# Editing a minibinder against flavodoxin

The target was flavodoxin from Bacillaceae.

Target sequence: MANVLVLYASLTGSTEIMAETMTEHLTAQGHDVTYKSFDLDPIEAKRLEEFDVILFGSYSWDDDIPFEVEDFYEDMEEVDLTGKAVGVFGSCDSYYDIYGPALDTLASRATEQNATVYEEKLKFELEPDDENLKHGKTFVDAVLNLASN

Starting minibinder: VSRAEEKFEKLRREAKLALELFKRFLEAFREVIDEREDDEDDYEVLDALEKAREENEEVVEDEDVSSDELKDAYKEALRDLRELVRYARQ

Predicted complex (target, then binder):
């Protein structure tokens, strides 16, 4: 049993669908899940220290993280994530030259703050299909396994 | 350049990107509707959404837009884009 944060930003609802699937999966496994949005239901960055596992979901424009994630990202500089497991996921658009750059930025910041970040970044194009959602469940299980160490 | 100015310009850039993505989705949807024997109601919905996009674009590109107005335009652009996606799934 772990304390898990699922925290997301969603553009067209695609990242939200994946975040909901992860939350339902973790709850069914008996974990204590906090489900928040960077914009719609925010949480202060210093509260990341309360969780064993953190799942960051974000969409990407052609640049880095989206506007609604910026303040949280800046505030992460003050947070110590030692002993925490982190996974990043989100919708990506092959229209842009770089595929999912927000995920790289969030993963890099978590690493800088001493988190153990799962090597796979879970990416899906547009709305996640059934295989994407099934993969999301195994992705979450893999991130949970990092927290066991 | 101050942090507030950097965040304002990032918000403006992203609002423009949202409106461009919205335009891409409207164009794609119009092509789908054109290939069918279409209900005039579908064209009316798309025309209303395109008009909303154009009005929102005028706000975003206004040199004198306030931060609050720009935030509202950004949120409206995202809301309208999401509504189009939901409509398209029907």
């Amino acid at each position: 049993m772990a304390n898990v944060l699922v925290l997301y930003a969603s553009l067209t609802g695609s990242t939200e669908i994946m975040a909901e699937t992860m939350t339902e999966h973790l709850t069914a496994q008996g974990h204590d899940v906090t489900y928040k949005s960077f914009d719609l239901d925010p949480i202060e960055a210093k509260r990341l220290e309360e969780f064993d596992v953190i799942l960051f979901g974000s969409y990407s424009w052609d640049d880095d993280i989206p506007f609604e994630v910026e303040d949280f990202y800046e505030d992460m500089e003050e947070v110590d994530l030692t002993g925490k497991a982190v996974g990043v996921f989100g919708s990506c658009d092959s229209y842009y030259d770089i595929y999912g750059p927000a995920l790289d930025t969030l993963a890099s910041r978590a690493t800088e703050q001493n988190a153990t970040v799962y090597e796979e970044k879970l990416k899906f194009e547009l709305e996640p299909d059934d295989e994407n959602l099934k993969h999301g469940k195994t992705f979450v299980d893999a991130v949970l396994n990092l927290a066991s160490n | 350049v101050s942090r507030a100015e950097e965040k304002f310009e990032k918000l403006r850039r992203e609002a423009k990107l949202a409106l461009e993505l919205f335009k891409r989705f409207l164009e794609a949807f119009r092509e789908v509707i054109d290939e069918r024997e279409d209900d005039e109601d579908d064209y009316e919905v798309l025309d209303a959404l395109e008009k909303a996009r154009e009005e929102n674009e005028e706000v975003v590109e206004d040199e004198d837009v306030s931060s609050d107005e720009l935030k509202d335009a950004y949120k409206e652009a995202l809301r309208d884009l999401r509504e189009l996606v939901r409509y398209a799934r029907q």

All structures and effects on binding described here were computed predictions, presumably reasonable estimates, and none was measured.

## 1. R13Y, L21W, R24Y and Y74R

Once R13Y, L21W, R24Y and Y74R were made, the binder was predicted to grip the target more loosely than the starting design did. On the binder's first helix, Arg13 and Arg24 had formed salt bridges with target Asp63 and Asp93, while Leu21 lay against target Trp61. On its third, Tyr74 had hydrogen-bonded to target Tyr59 and Glu68. The variant could not be placed reliably, so its contacts were unknown, and the starting sequence remained the working design.

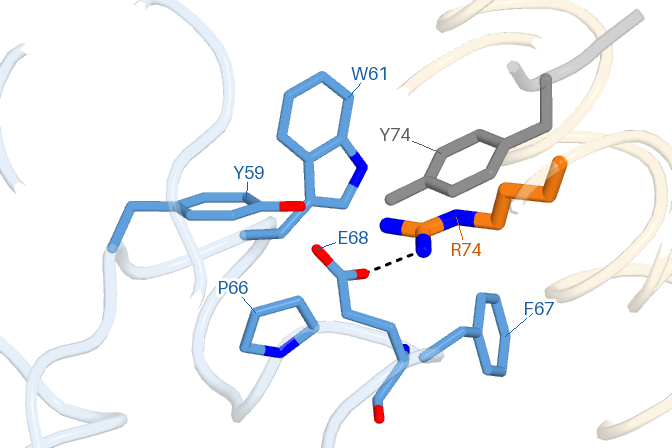
Y74R near target Tyr59, Trp61 and Glu68, with the old side chain gray, the new one orange and target residues blue. The close-ups each come from a single predicted structure, whose polar contacts are dashed; the description keeps to bonds found in a majority of the models.

## 2. K10P, R13Q and L17Y

According to the structural model, K10P, R13Q and L17Y decreased binding. Binder Lys10 had engaged target Glu70 and the backbone of Ile65, and binder Leu17 had rested on target Trp61. No dependable arrangement emerged, but proline may have distorted the first helix, and the edits removed two positive charges facing an acidic surface. They were discarded.

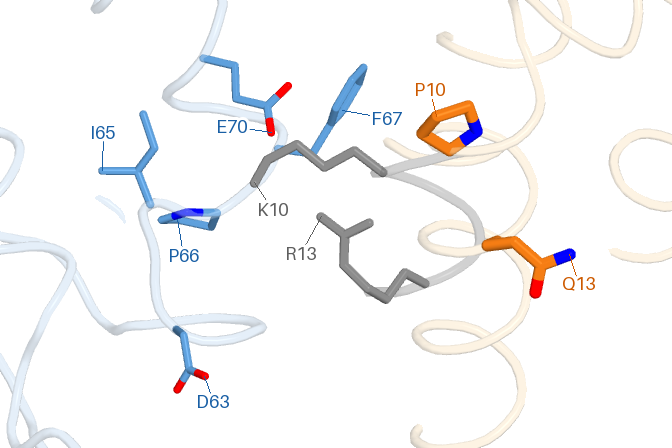
K10P and R13Q near target Asp63, Ile65 and Glu70.

## 3. R13E and L17A

Incorporating R13E and L17A was expected to reduce affinity, and neither was kept. The binding mode was again uncertain. Plausibly, glutamate was repelled by target Asp63, the arginine's former partner, while alanine covered less of target Trp61 than leucine had.

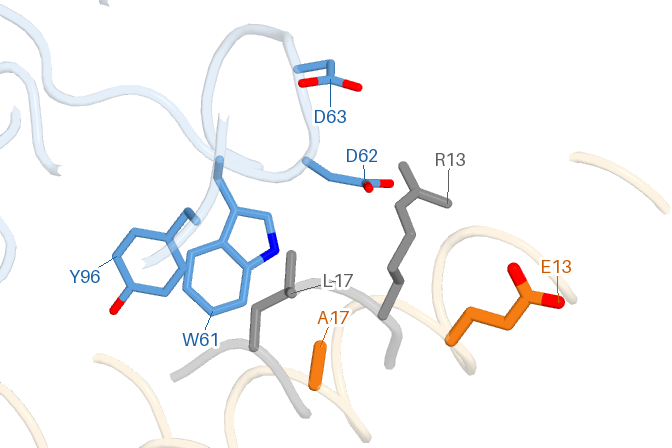
L17A and R13E near target Trp61, Asp62 and Asp63.

## 4. L81Y and R89M

L81Y and R89M weakened predicted binding and were set aside. On the binder's third helix, Leu81 had touched target Leu11 and Thr12, and Arg89 had paired with target Glu127. Methionine could not form that salt bridge, and tyrosine may have been too bulky, although the complex was too uncertain to tell.

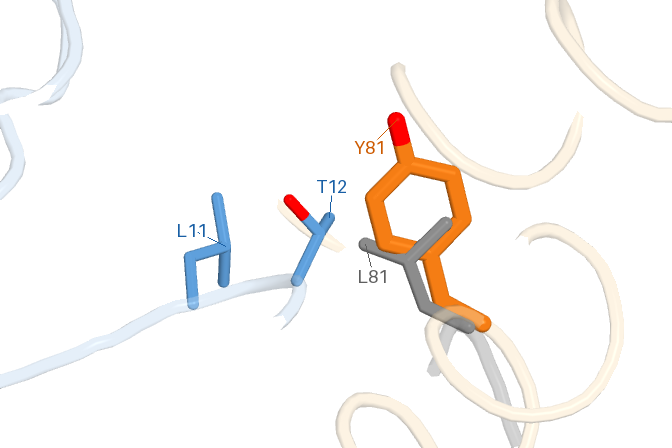
L81Y beside target Leu11 and Thr12, with the variant laid onto the earlier design's pose.

## 5. K7V and Y74W

With K7V and Y74W in place, the modelled grip was looser than the working design's. Valine gave up binder Lys7's salt bridges to target Asp71 and Glu74, and tryptophan lacked the hydroxyl of binder Tyr74. No trustworthy placement showed which mattered more, and both edits were dropped.

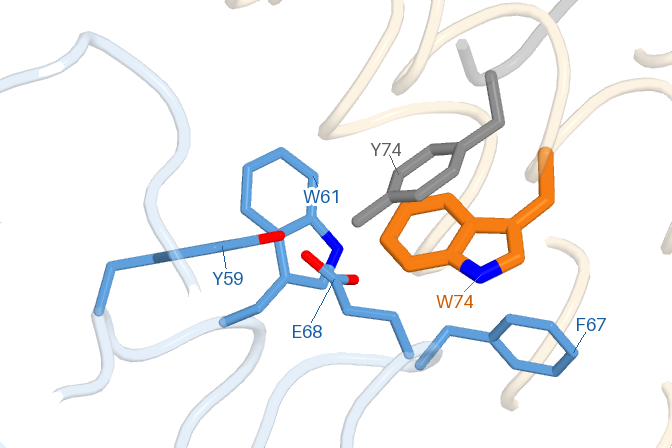
Y74W near target Tyr59, Phe67 and Glu68.

## 6. F25V and K75Y

The model indicated that F25V and K75Y increased binding, and both entered the working design. Binder Lys75 had only grazed target Asp39, whereas tyrosine lay against Asp39 and Glu68. Nearby, binder Lys71 and Tyr74 gained packing on target Phe67 and Glu68 respectively, although binder Leu78 left target Leu11. Broader coverage by the third helix was a likely explanation. Position 25 made no lasting contact either way, but an indirect contribution could not be excluded.

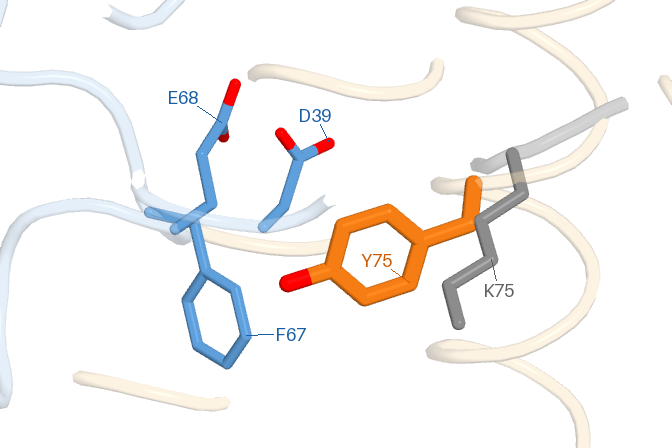
K75Y beside target Asp39, Phe67 and Glu68.

## 7. E14F, L17M and L21V

Incorporating E14F, L17M and L21V was predicted to boost affinity greatly, and all were carried forward. Binder Glu14 had sat against target Trp61, Pro66 and Phe67, hydrogen-bonding to the Phe67 backbone but holding its charge close to Glu68. Phenylalanine kept the packing without the repulsion, which presumably suited this nonpolar patch. Binder Met17 reached target Leu11 as well as Trp61, and binder Val21 retained contact with that leucine.

Binder Lys7 and Lys10 also gained contacts, while Arg24, Leu81 and Arg89 lost some. The benefit could not be assigned to any single edit.

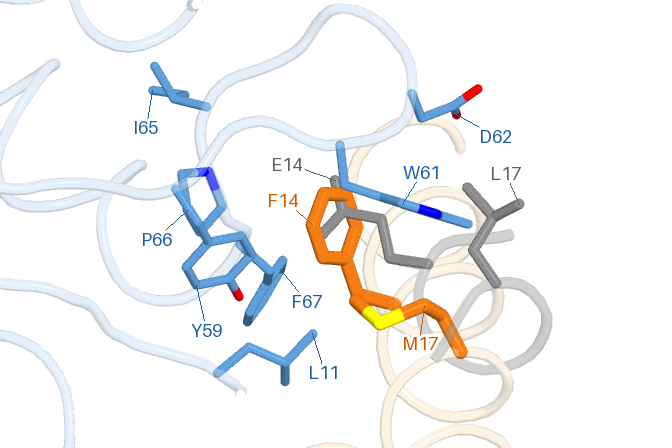
E14F and L17M among target Leu11, Trp61, Pro66 and Phe67.

## 8. R13E and F14L

R13E and F14L sharply weakened computed binding and were rejected. Binder Arg13 had by then lain on target Trp61 and paired with Asp62, so glutamate probably introduced repulsion. Leucine may also have filled the adjoining patch less well than phenylalanine, but the variant had no reliable placement to confirm either idea.

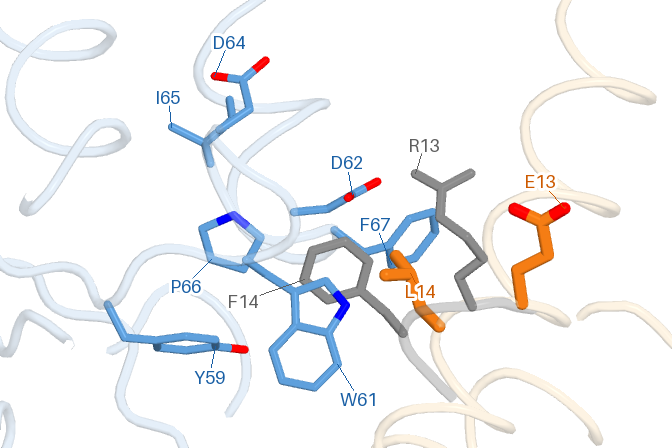
F14L and R13E near target Trp61, Asp62, Pro66 and Phe67.

## 9. R13F, F14E and A18G

Once R13F, F14E and A18G were made, the predicted grip was far looser, so the working design stood. Binder Phe13 found no stable partner, and Glu14 regained its backbone hydrogen bond but again approached target Glu68. Binder Gly18, like the alanine before it, hardly met the target, and may have destabilized its helix. Binder Met17 also lost contact with target Leu11.

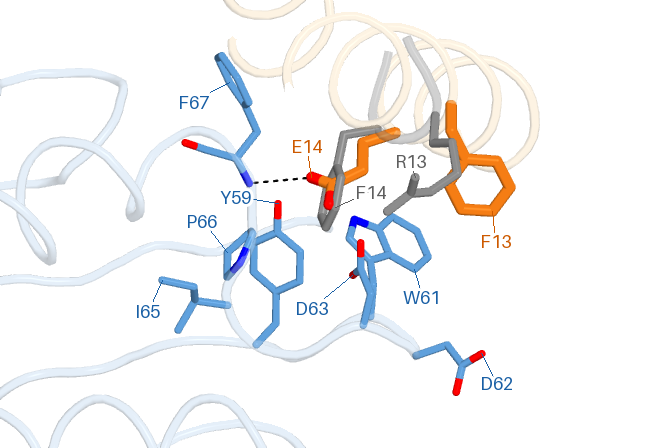
F14E and R13F near target Trp61, Asp62 and Phe67.

## 10. R3K, A18V, E37G and V85A

In the structural model, R3K, A18V, E37G and V85A increased binding, and all were adopted. Binder Lys3 formed a salt bridge with target Glu74 that arginine had not made. Binder Ala85 still touched target Thr12, and its smaller size perhaps let binder Arg89 reach the Thr12 backbone, giving up a salt bridge to Glu16. Binder Val18 only brushed target Leu11, and loop position 37 had no persistent contact, so their roles were unexplained.

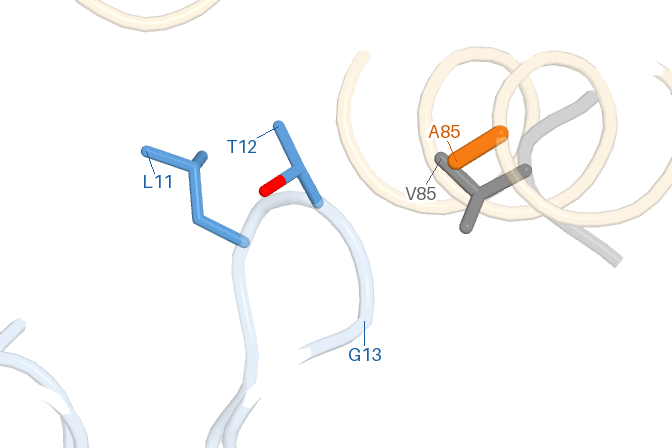
V85A beside target Leu11, Thr12 and Gly13.

## 11. K10R, L11Q, L81M and R86F

Introducing K10R, L11Q, L81M and R86F was expected to reduce affinity severely, and none was retained. Binder Arg10 kept the salt bridge to target Glu70 but lost lysine's contacts with Asp64, Ile65 and Phe67. Binder Gln11 stayed on target Phe67 and added a hydrogen bond to Glu70. Binder Met81 lost target Thr12, and Phe86 forfeited the salt bridge to target Glu16. These losses apparently outweighed the gains.

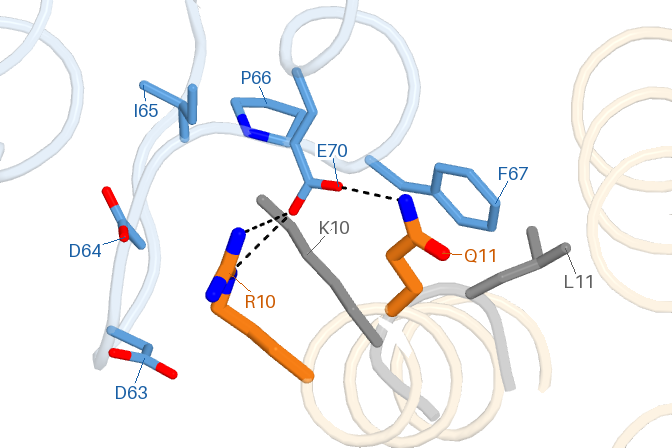
K10R and L11Q near target Asp64, Ile65, Phe67 and Glu70.

## 12. F14Y, Y75R and A85I

F14Y, Y75R and A85I greatly weakened predicted binding and were discarded. Binder Tyr14 preserved the ring packing and added hydrogen bonds to the backbone of target Trp61 and Ile65, so its contacts did not explain the decline. Binder Arg75, however, lost the tyrosine's hold on target Asp39 and Glu68. Binder Ile85 still met target Thr12, but Arg89 lost its backbone hydrogen bond there, consistent with crowding by a larger neighbour.

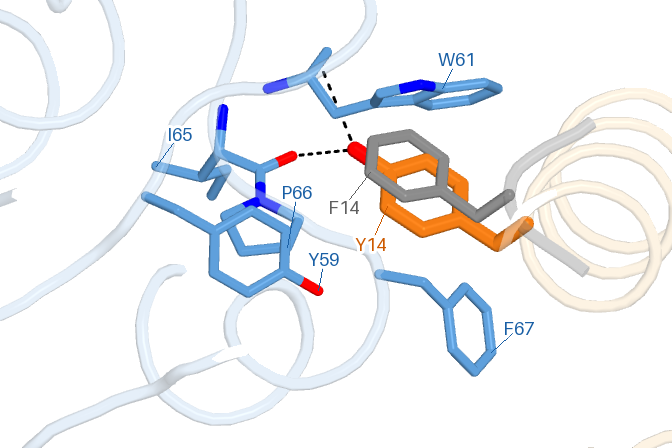
F14Y among target Trp61, Ile65, Pro66 and Phe67.

## 13. K7Q, L11E, Y74Q and R89A

After K7Q, L11E, Y74Q and R89A, the binder was modelled as gripping far more loosely, and the edits were dropped. It also sat differently: its Gln7 hydrogen-bonded to target Glu125, its Glu11 and Gln74 merely skimmed target Leu126 and Asp93, and its Ala89 had no regular partner. Removing salt bridges at both ends of the interface, along with packing on target Phe67, probably undermined the earlier arrangement.

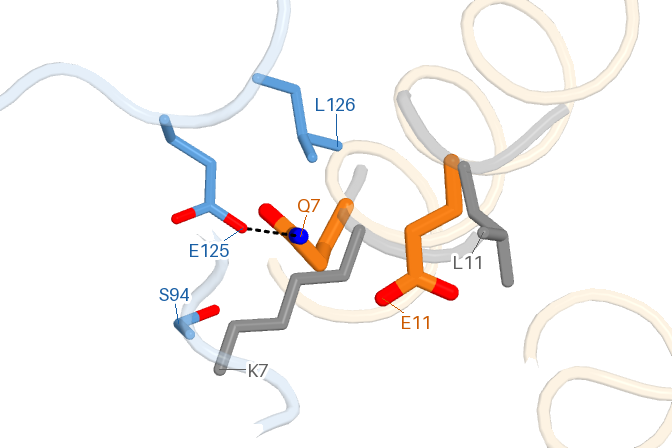
K7Q and L11E near target Ser94, Glu125 and Leu126, with the old binder laid onto the new pose.

## 14. F14E, A48E and Y74F

According to the model, F14E, A48E and Y74F decreased binding, leaving the working design unchanged. Binder Glu14 hydrogen-bonded to target Trp61 and the Phe67 backbone, but once more placed like charges together near Glu68. Binder Phe74 kept its packing but lost the hydrogen bond to target Glu68. Either could have contributed, whereas position 48, on the second helix, made no sustained contact.

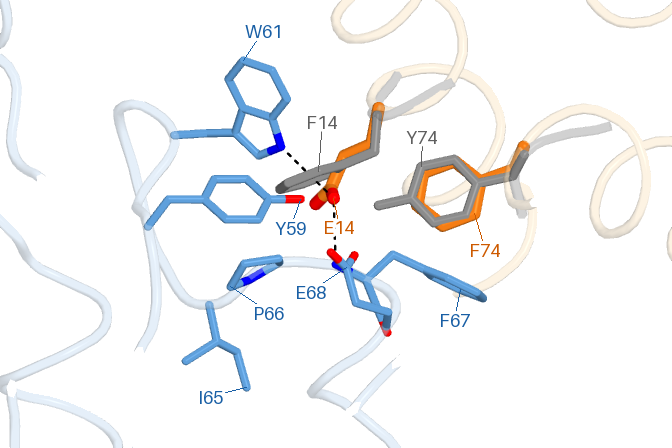
F14E and Y74F near target Trp61, Phe67 and Glu68.

## 15. K10R, R13K, L78F and R79H

Incorporating K10R, R13K, L78F and R79H was predicted to reduce affinity steeply, and the set was rejected. Binder Arg10 paired with target Asp62 and Glu70 but, as in round 11, lacked lysine's packing and backbone hydrogen bond, suggesting that charge alone was insufficient. Binder Lys13 preserved the arginine's contacts, Phe78 additionally reached target Leu11, and His79 lost target Leu40. Binder Lys7 also lost its salt bridge to target Glu74.

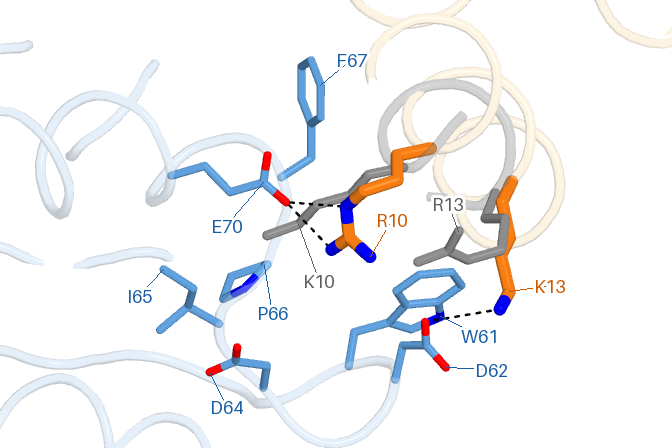
K10R and R13K near target Trp61, Asp62, Asp64 and Glu70.

## 16. K7E, K10E, R13K and R82H

K7E, K10E, R13K and R82H markedly weakened computed binding and were not kept. Binder Glu7 and Lys13 held no consistent contacts, and Glu10 sat near the like charge of target Asp62. Binder His82 retained the hydrogen bond to the target Ser10 backbone but lost the salt bridges to Glu16 and Asp39. The loss of charge complementarity was the likeliest cause.

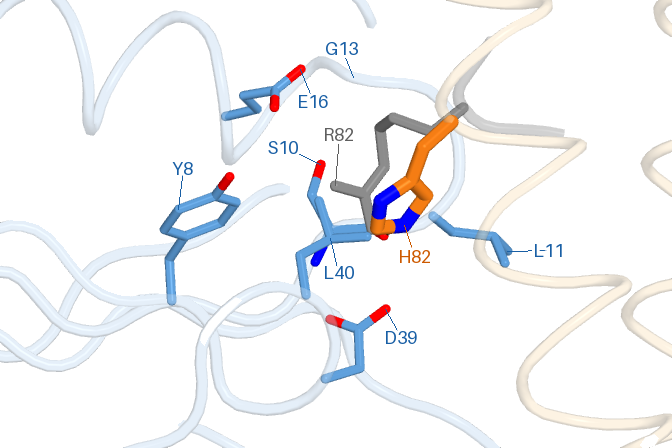
R82H near target Ser10, Glu16, Asp39 and Leu40.

## What the target favored

The best design came from round 10 and combined the edits of rounds 6, 7 and 10. It was predicted to bind far better than the start, with a confidently modelled interface.

Final minibinder: VSKAEEKFEKLRRFAKMVLEVFKRVLEAFREVIDERGDDEDDYEVLDALEKAREENEEVVEDEDVSSDELKDAYYEALRDLRELARYARQ

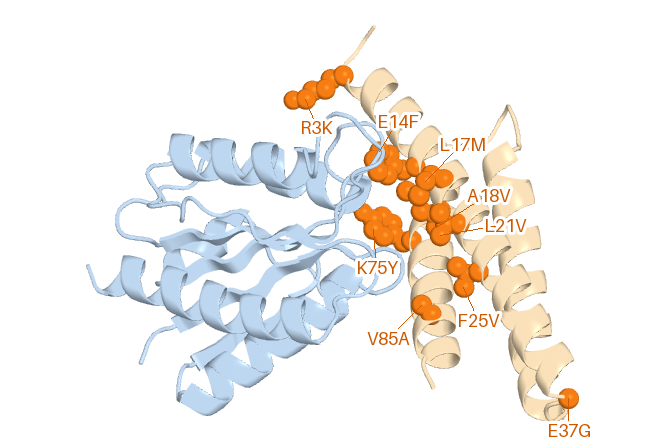
The final complex, with the target pale blue, the binder pale orange and side chains differing from the start as orange spheres.

Because edits always came in groups, preferences at single positions remained inferences. The predictions favored a nonpolar centre on the binder's first helix: Phe14 against target Trp61, Pro66 and Phe67, flanked by Leu11, Met17 and Val21. Around it they favored positive side chains, with binder Lys3, Lys7, Lys10 and Arg13 meeting the target's acidic residues between Asp62 and Glu74.

On the third helix, they favored Tyr74 and Tyr75 over target Glu68, and Leu81 and a small Ala85 against target Thr12. Binder Arg82, Arg86 and Arg89 supplied partners for target Glu16, Asp39 and Glu127.

The predictions disfavored designs with acidic residues at binder positions 7, 10, 11, 13 or 14, proline or arginine at position 10, added bulk at 81 or 85, or replacements for either tyrosine.